Interviewer: A methionine flanked by aromatic rings sits at the heart of this site, on a Sel1 repeat family protein from Alphaproteobacteria.

The target is: MKFFVIAAHIFFLTAQNAFSQSFDKGFTAYMLGNYFQAIIEWRHKASLGSATAMANLGNMYEVGAGVEQDKVLAHQWYNLAASNGDVVARKNKQNLEKNMTELQISNARILAKKCMVSGYLDCD

The starting nanobody is: QVQLQESGGGLVQAGGSLRLSCAASGHTLNKYSFGWFRQAPGKEREFVGAIDWFSSYTSYADSVKDRFTISRDNAKNTVYLEMNNLKPEDTAVYYCAATNPREGKNVRTGSPTYWGQGTQVTVSS

Modelled complex:
Amino acid sequence: MKFFVIAAHIFFLTAQNAFSQSFDKGFTAYMLGNYFQAIIEWRHKASLGSATAMANLGNMYEVGAGVEQDKVLAHQWYNLAASNGDVVARKNKQNLEKNMTELQISNARILAKKCMVSGYLDCD
Amino acid sequence: QVQLQESGGGLVQAGGSLRLSCAASGHTLNKYSFGWFRQAPGKEREFVGAIDWFSSYTSYADSVKDRFTISRDNAKNTVYLEMNNLKPEDTAVYYCAATNPREGKNVRTGSPTYWGQGTQVTVSS
Repeated sequence: MKFFVIAAHIFFLTAQNAFSQSFDKGFTAYMLGNYFQAIIEWRHKASLGSATAMANLGNMYEVGAGVEQDKVLAHQWYNLAASNGDVVARKNKQNLEKNMTELQISNARILAKKCMVSGYLDCD
Repeated sequence: QVQLQESGGGLVQAGGSLRLSCAASGHTLNKYSFGWFRQAPGKEREFVGAIDWFSSYTSYADSVKDRFTISRDNAKNTVYLEMNNLKPEDTAVYYCAATNPREGKNVRTGSPTYWGQGTQVTVSS
């Protein structure tokens, strides 16, 4: 019993450290204005389930920083972030919808589901 | 474009606290993400932490996590770095930085980063 609890704590701490380090790299590149590099870092963290990285990707596609502007992909990433608990991304998704057609929204939802079901392997 | 000016640096004993301010001026400042970097003598400039433009999300370097806090006051166009439990290793010139992703459309690989002049923080043993 005690050995099981110790092993679980070690695993949990290791996972948390990995997420923290990855976020620093993305924000570092972002604050240096290297938006393409920031997207690379955040795509990696999104593949590990980071809601914050997904929200940042949504923002980058919405404004066209480091990538060509794409409202459908922005919505996809906001949707995924919201599904992983990011409340601000849900608000950003809803605001973005005001400037999207129903077909665009439908396509974005399909892409988000495909991405999630694939374990983040098929996202874009 | 944005102009940034840091203040609040100085000499402090280890274990002490200090609050840096970064006053921003310029058009549409609520669209900027802000961050703090620091550079110790003989070292490369390193990331300390940042706060993004569309949420209250913050990110910190591991070396300052749980000791430093970034906040912003959009009404005063000011970003703060609250530093607690300071260590001699925190001795550096601290720089405020700002970037706006919407300006990236003018630069293929990114957008300009605006920098303050820096403020010296010295932590004595």

Designer: Every structure and outcome here is a computed prediction, untested by experiment. Numbering runs sequentially along each chain. Swapped residues belong to the binder, and those they touch belong to the target.

Interviewer: Proline 101 in CDR3 rests against the target's Tyr30 and Tyr35. Is proline 101 to alanine predicted to be an improvement?

Designer: No, a large step backward, with no reliable pose. The proline ring probably both fits these tyrosines and shapes the loop.

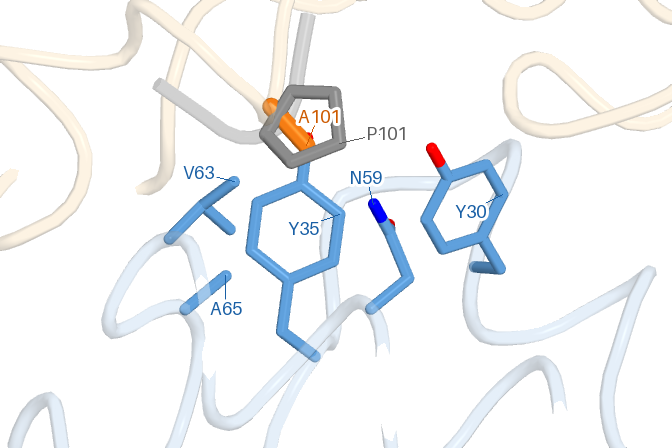
Proline 101 (gray) to alanine (orange), overlaid on the earlier pose near target Tyr30 and Tyr35 (blue). Here and below, any dashes link polar atoms that lie close in one sampled model; the text goes by what most predictions agree on, which may be fewer bonds.

Interviewer: How does aspartate 52 to methionine alter recognition? This CDR2 aspartate lies against Phe27.

Designer: Predicted recognition improves greatly, making this design the incumbent, the one later swaps build on. Methionine reaches Phe27 and Tyr30, while binder Phe47 gains Phe23 and Phe27. A flexible, greasy chain likely suits this aromatic patch better than a charge that prefers water.

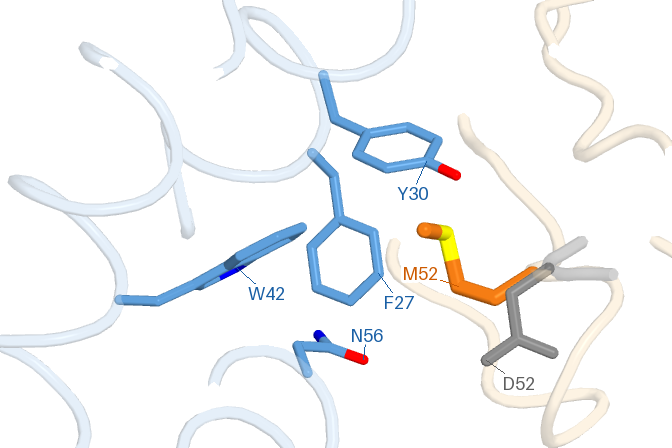
Aspartate 52 to methionine, with target Phe27 and Tyr30.

Interviewer: Would phenylalanine 34 to aspartate, glycine 35 to arginine, threonine 99 to aspartate and arginine 102 to serine together help or hurt? The CDR1 pair grazes Met31. In CDR3, Thr99 touches Tyr30 and Met31 and hydrogen-bonds to Tyr35, while Arg102 meets Val63.

Designer: Hurt badly, by prediction, leaving no dependable pose. Three new charges near hydrophobic Met31 may be responsible, but no swap is isolated.

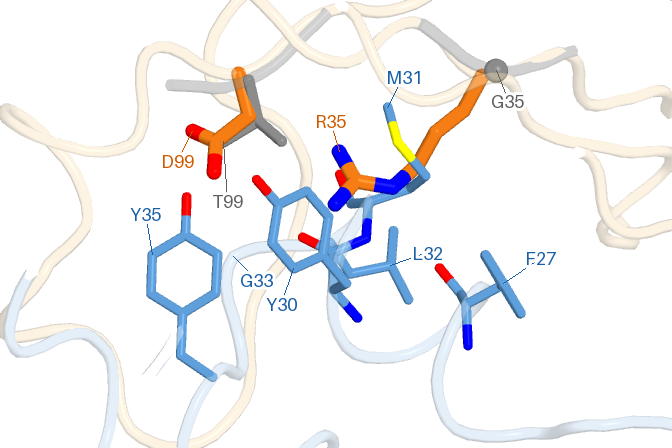
Threonine 99 to aspartate and glycine 35 to arginine, overlaid on the earlier pose near target Tyr30, Met31 and Tyr35.

Interviewer: Take glycine 35 to glutamate, alanine 50 to tryptophan, valine 107 to leucine and arginine 108 to alanine. Gly35 skims Met31, and Ala50 in CDR2 sits against it. In CDR3, Val107 touches Val67 and pairs backbones with Gly66, while Arg108 leans on Phe36. Is this an improvement?

Designer: No, a large predicted setback, without a trustworthy pose. Charge and bulk beside Met31 are plausible causes, though the CDR3 swaps could contribute.

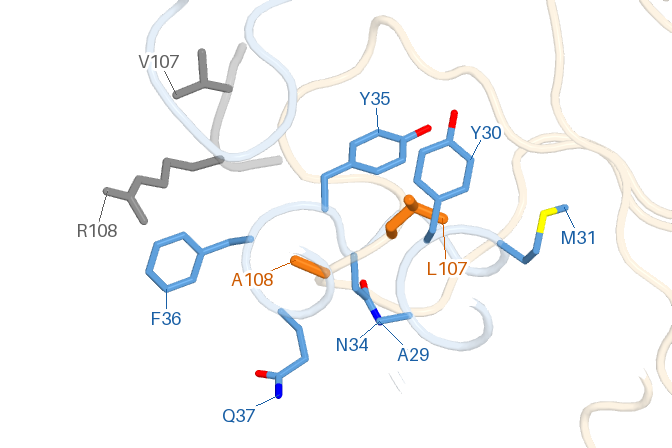
Valine 107 to leucine and arginine 108 to alanine, overlaid on the earlier pose near target Tyr35 and Phe36.

Interviewer: How does phenylalanine 34 to tyrosine affect recognition, given that the old residue only brushes Met31?

Designer: Predicted recognition is essentially unchanged, so the incumbent stays. Tyrosine brushes Met31 too, and its hydroxyl apparently adds little.

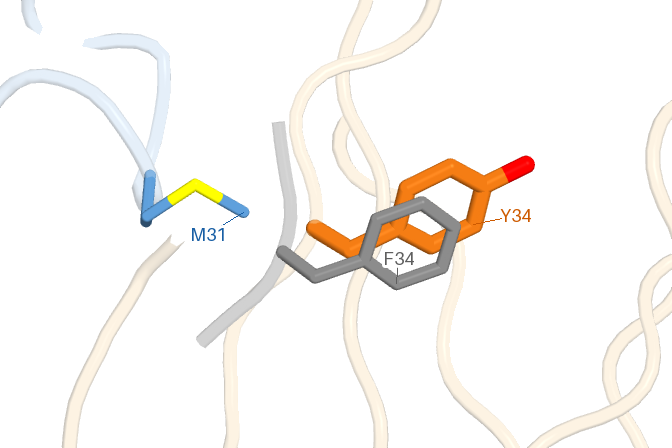
Phenylalanine 34 to tyrosine, with target Met31.

Interviewer: Would threonine 99 to phenylalanine help or hurt, where threonine meets Tyr30, Met31 and Tyr35?

Designer: It is predicted to hurt severely, and no convincing pose emerges. The space is probably too tight for a ring.

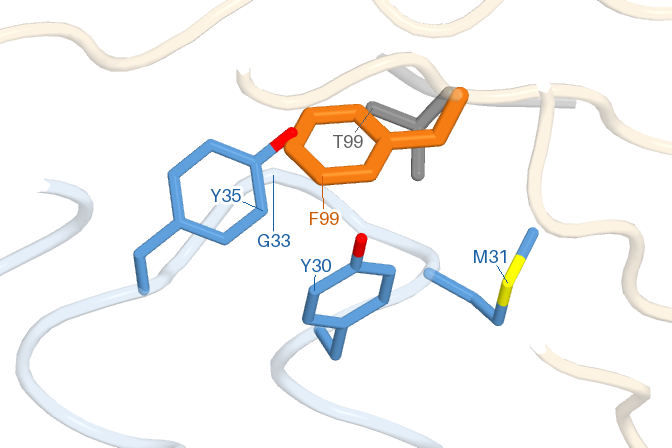
Threonine 99 to phenylalanine, overlaid on the earlier pose near target Tyr30, Met31 and Tyr35.

Interviewer: Serine 59 in CDR2 touches Phe27. Does serine 59 to isoleucine improve on the incumbent?

Designer: No, it is a predicted step backward. Isoleucine reaches Phe23 as well as Phe27, but binder Phe47 loses Phe23 and Thr28. The branched chain may compete with its neighbour for that surface.

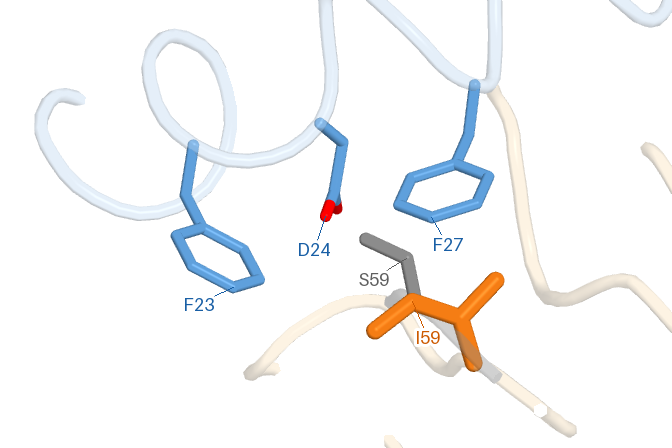
Serine 59 to isoleucine, with target Phe23, Asp24 and Phe27.

Interviewer: How does recognition respond to serine 55 to aspartate, proline 101 to asparagine, arginine 108 to glutamine and threonine 113 to serine? Ser55 in CDR2 grazes Val88. In CDR3, Pro101 touches Tyr30, Tyr35, Val63 and Ala65, Arg108 meets Phe36, and Thr113 hydrogen-bonds to Met31's backbone.

Designer: Predicted recognition worsens greatly. Binder Asn101 hydrogen-bonds to Tyr35 and Asn59 but loses Val63, and Gln108 hardly reaches Phe36. Binder Asp55 and Ser113 settle against Val88 and Leu32, respectively. Lost packing and loop rigidity may outweigh the gains, though blame cannot be divided.

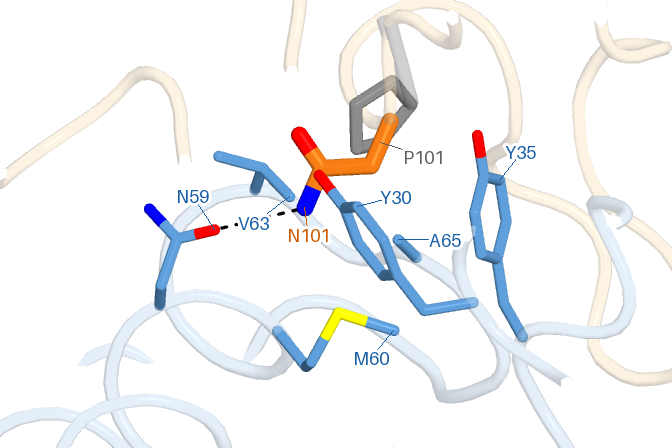
Proline 101 to asparagine, with target Tyr30, Tyr35, Asn59 and Val63.

Interviewer: Would threonine 99 to valine help or hurt? Threonine sits against Tyr30 and Met31 and hydrogen-bonds to Tyr35.

Designer: Help, the prediction says, and this becomes the incumbent. Valine keeps Tyr30 and Met31 while giving up the hydrogen bond. A methyl replaces the hydroxyl at nearly the same size, which probably suits a snug, mostly nonpolar space.

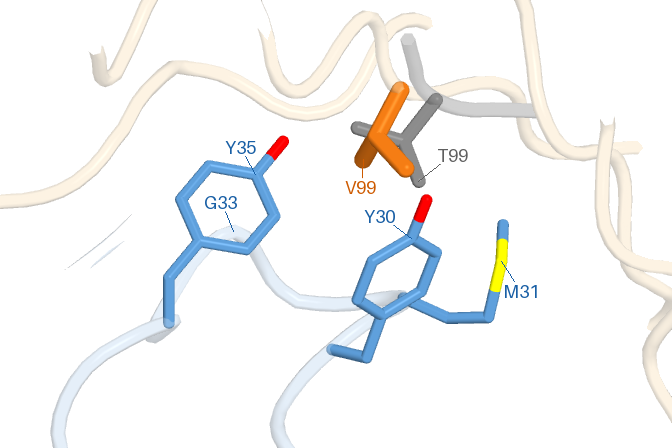
Threonine 99 to valine, with target Tyr30, Met31 and Tyr35.

Interviewer: Is glycine 35 to tryptophan an improvement, where glycine only skims Met31?

Designer: No, a large predicted step backward. Tryptophan reaches Phe27 and Met31, but the pose shifts. Although CDR2 gains hydrogen bonds, the binder's framework Phe37 loses Met31 and Leu32, and its Phe47 loses Thr28. The big ring seems to wedge the framework away.

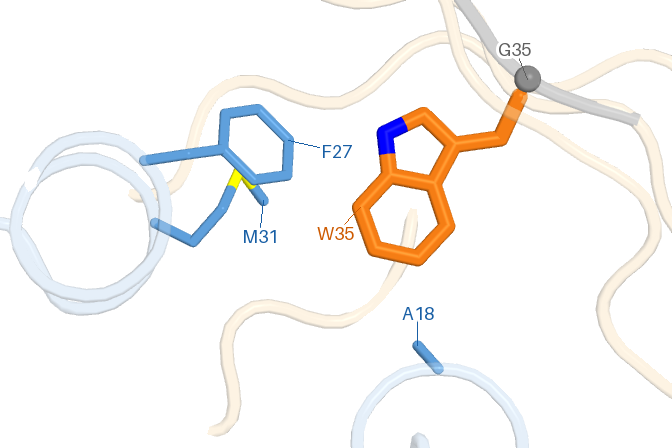
Glycine 35 to tryptophan near target Phe27 and Met31, with the old binder overlaid on the new pose.

Interviewer: Consider phenylalanine 34 to methionine, serine 55 to asparagine, asparagine 106 to lysine and serine 111 to glycine. Phe34 brushes Met31, and Ser55 brushes Val88. In CDR3, Asn106 has no lasting partner, while Ser111 pairs backbones with Gly33 and both touches and hydrogen-bonds to Tyr35. How does recognition change?

Designer: Predicted recognition improves, and all four swaps enter the incumbent. Binder Asn55 rests on Val88, Lys106 grazes Val67 and Glu68, and Met34 remains marginal. Gly111 keeps only the backbone bond, and binder Thr113 adds a hydrogen bond to Gly33. Closer loop seating or lysine's attraction to Glu68 might contribute, but no single swap earns the credit.

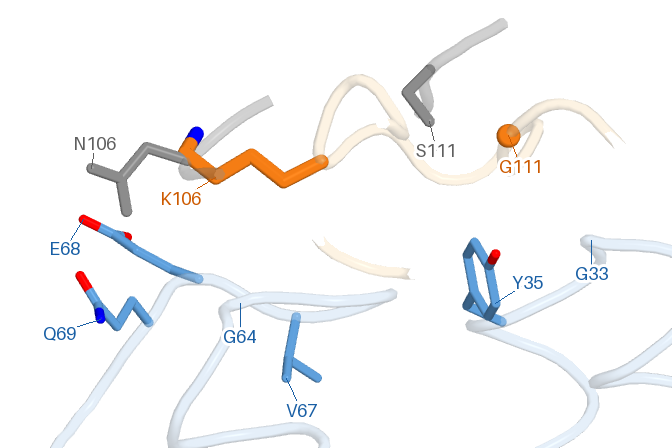
Serine 111 to glycine and asparagine 106 to lysine, with target Gly33, Tyr35, Val67 and Glu68.

Interviewer: Would glycine 35 to alanine help or hurt at that faint contact with Met31?

Designer: Hurt, in the prediction. Alanine presses against Met31, but binder Ala50 loses its own contact there, and binder Phe54 loses Asn56. Even a methyl seems to intrude on room the target's methionine needs.

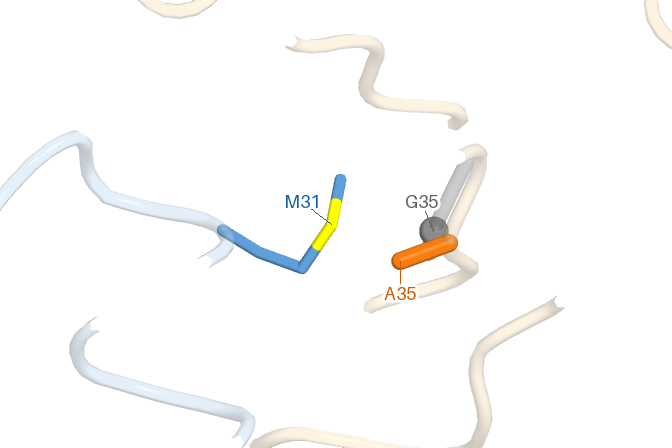
Glycine 35 to alanine, with target Met31.

Interviewer: Glycine 104 in CDR3 has no consistent target contact. Is glycine 104 to serine an improvement?

Designer: No, it is predicted to be roughly equal, so glycine stays. Serine touches Tyr35 and Ala65 and hydrogen-bonds to Gly66's backbone. The contacts don't explain why no benefit follows.

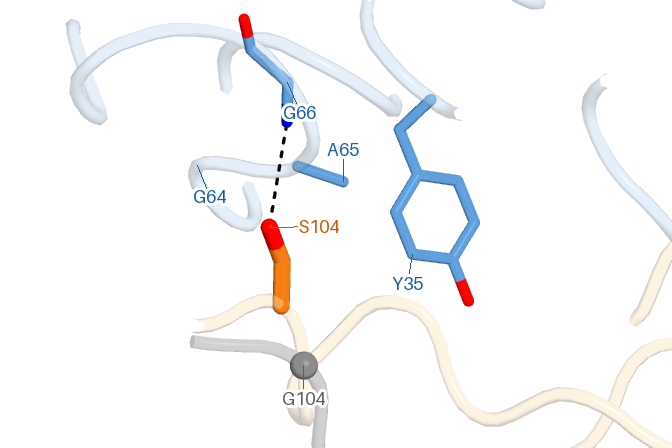
Glycine 104 to serine, with target Tyr35, Ala65 and Gly66.

Interviewer: How does glycine 111 to valine alter recognition, where glycine pairs backbones with Gly33?

Designer: Predicted recognition worsens. Valine keeps that bond and lies against Gly33 and Tyr35, but binder Pro101 loses Tyr30 and Val63. The added bulk may unseat another part of CDR3.

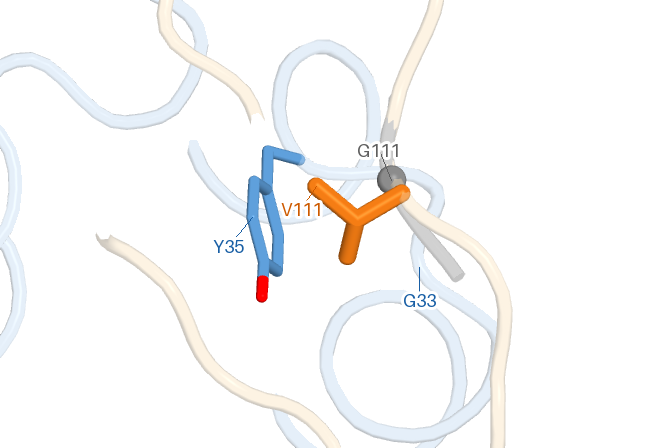
Glycine 111 to valine, with target Gly33 and Tyr35.

Interviewer: Would glycine 111 to leucine help or hurt at that same link to Gly33?

Designer: It is expected to hurt. Leucine scarcely reaches Gly33, and the backbone bond disappears, as do hydrogen bonds from binder Thr113 to Gly33 and binder Trp53 to Asn59. Close approach here probably requires a small residue.

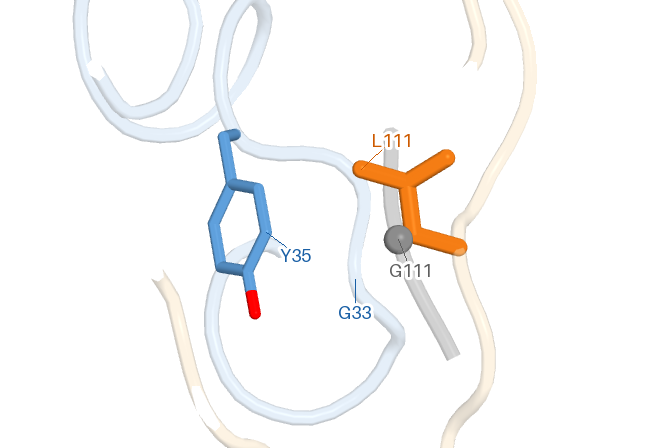
Glycine 111 to leucine, with target Gly33 and Tyr35.

Interviewer: Take serine 59 to histidine, valine 99 to lysine, proline 101 to aspartate and glycine 110 to serine. Ser59 hydrogen-bonds to Asp24 and touches Phe27. Val99 meets Tyr30 and Met31, Pro101 meets Tyr30, Tyr35 and Val63, and Gly110 skims Gly33 and Tyr35. Does this design improve on the incumbent?

Designer: No, it is predicted to fall far behind, with no credible pose. Burying charges at binder positions 99 and 101 is a likely cost, though these swaps cannot be separated.

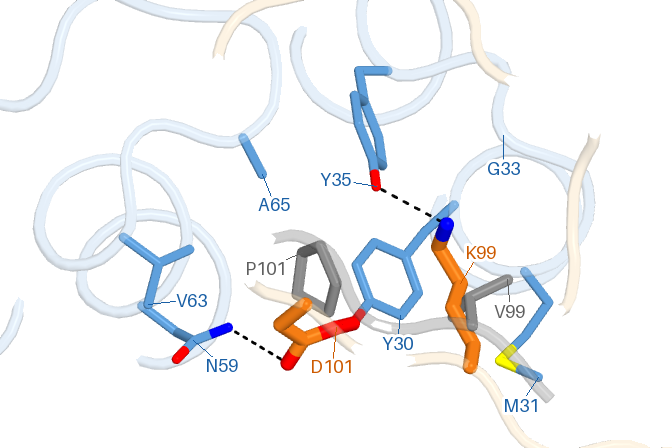
Valine 99 to lysine and proline 101 to aspartate, with target Tyr30, Met31, Tyr35 and Val63.

Interviewer: Arginine 108 lies against Phe36. What does arginine 108 to asparagine do to recognition?

Designer: Modelled recognition worsens. Asparagine only grazes Gly33 and Asn34, binder Gly111 loses its bond to Gly33, and binder Trp53 leaves Asn59. Arginine's long chain and flat, charged tip probably anchor the loop on the aromatic ring.

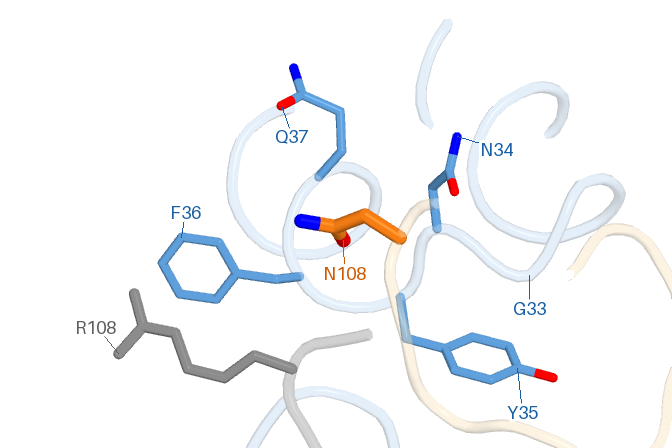
Arginine 108 to asparagine near target Gly33, Asn34 and Phe36, with the old binder overlaid on the new pose.

Interviewer: Would proline 112 to histidine help or hurt? This CDR3 proline just brushes Tyr35.

Designer: Neither, really, by prediction, so the incumbent stands. Histidine finds no stable partner, suggesting this side chain matters little to the interface.

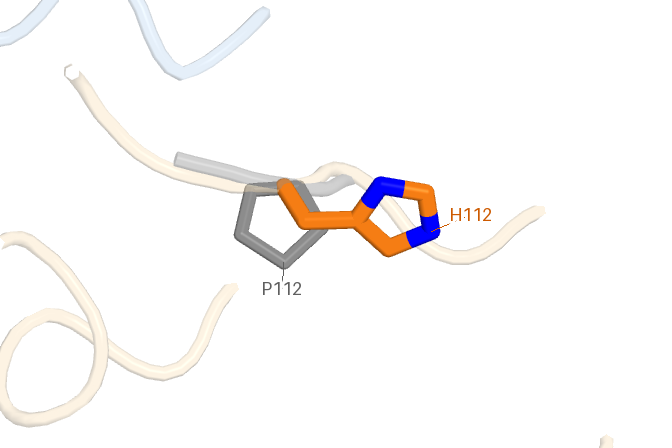
Proline 112 to histidine, with no target residue close enough to draw.

Interviewer: Which design is best overall?

Designer: The incumbent, predicted to be far better than the start, with a confidently modelled interface. It carries Met52 and Val99, plus the jointly introduced Met34, Asn55, Lys106 and Gly111.

Its sequence is: QVQLQESGGGLVQAGGSLRLSCAASGHTLNKYSMGWFRQAPGKEREFVGAIMWFNSYTSYADSVKDRFTISRDNAKNTVYLEMNNLKPEDTAVYYCAAVNPREGKKVRTGGPTYWGQGTQVTVSS

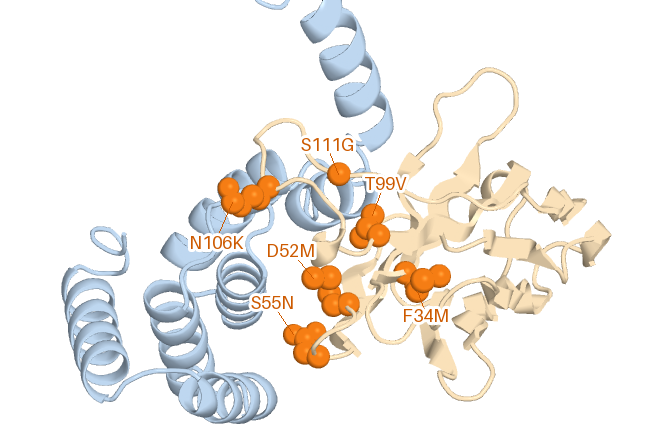
The final complex, with the target pale blue, the binder pale orange and side chains that differ from the start as orange spheres.

Interviewer: What does this target want from a binder?

Designer: The predictions favor closely fitted nonpolar cover over the target's Phe27, Tyr30, Met31, Leu32 and Tyr35. On the binder, that means flexible methionine at 52, compact valine at 99 and proline at 101, supported by framework Phe37, Phe47 and Trp115. Around that core, they favor a long arginine at 108 against Phe36, a small serine at 59, and glycines at 35 and 111, apparently leaving room for the target's Met31 and Gly33. They disfavor charges in the hydrophobic centre, a ring at 99, and bulk at 35, 59 or 111 that gains one contact at a neighbour's expense.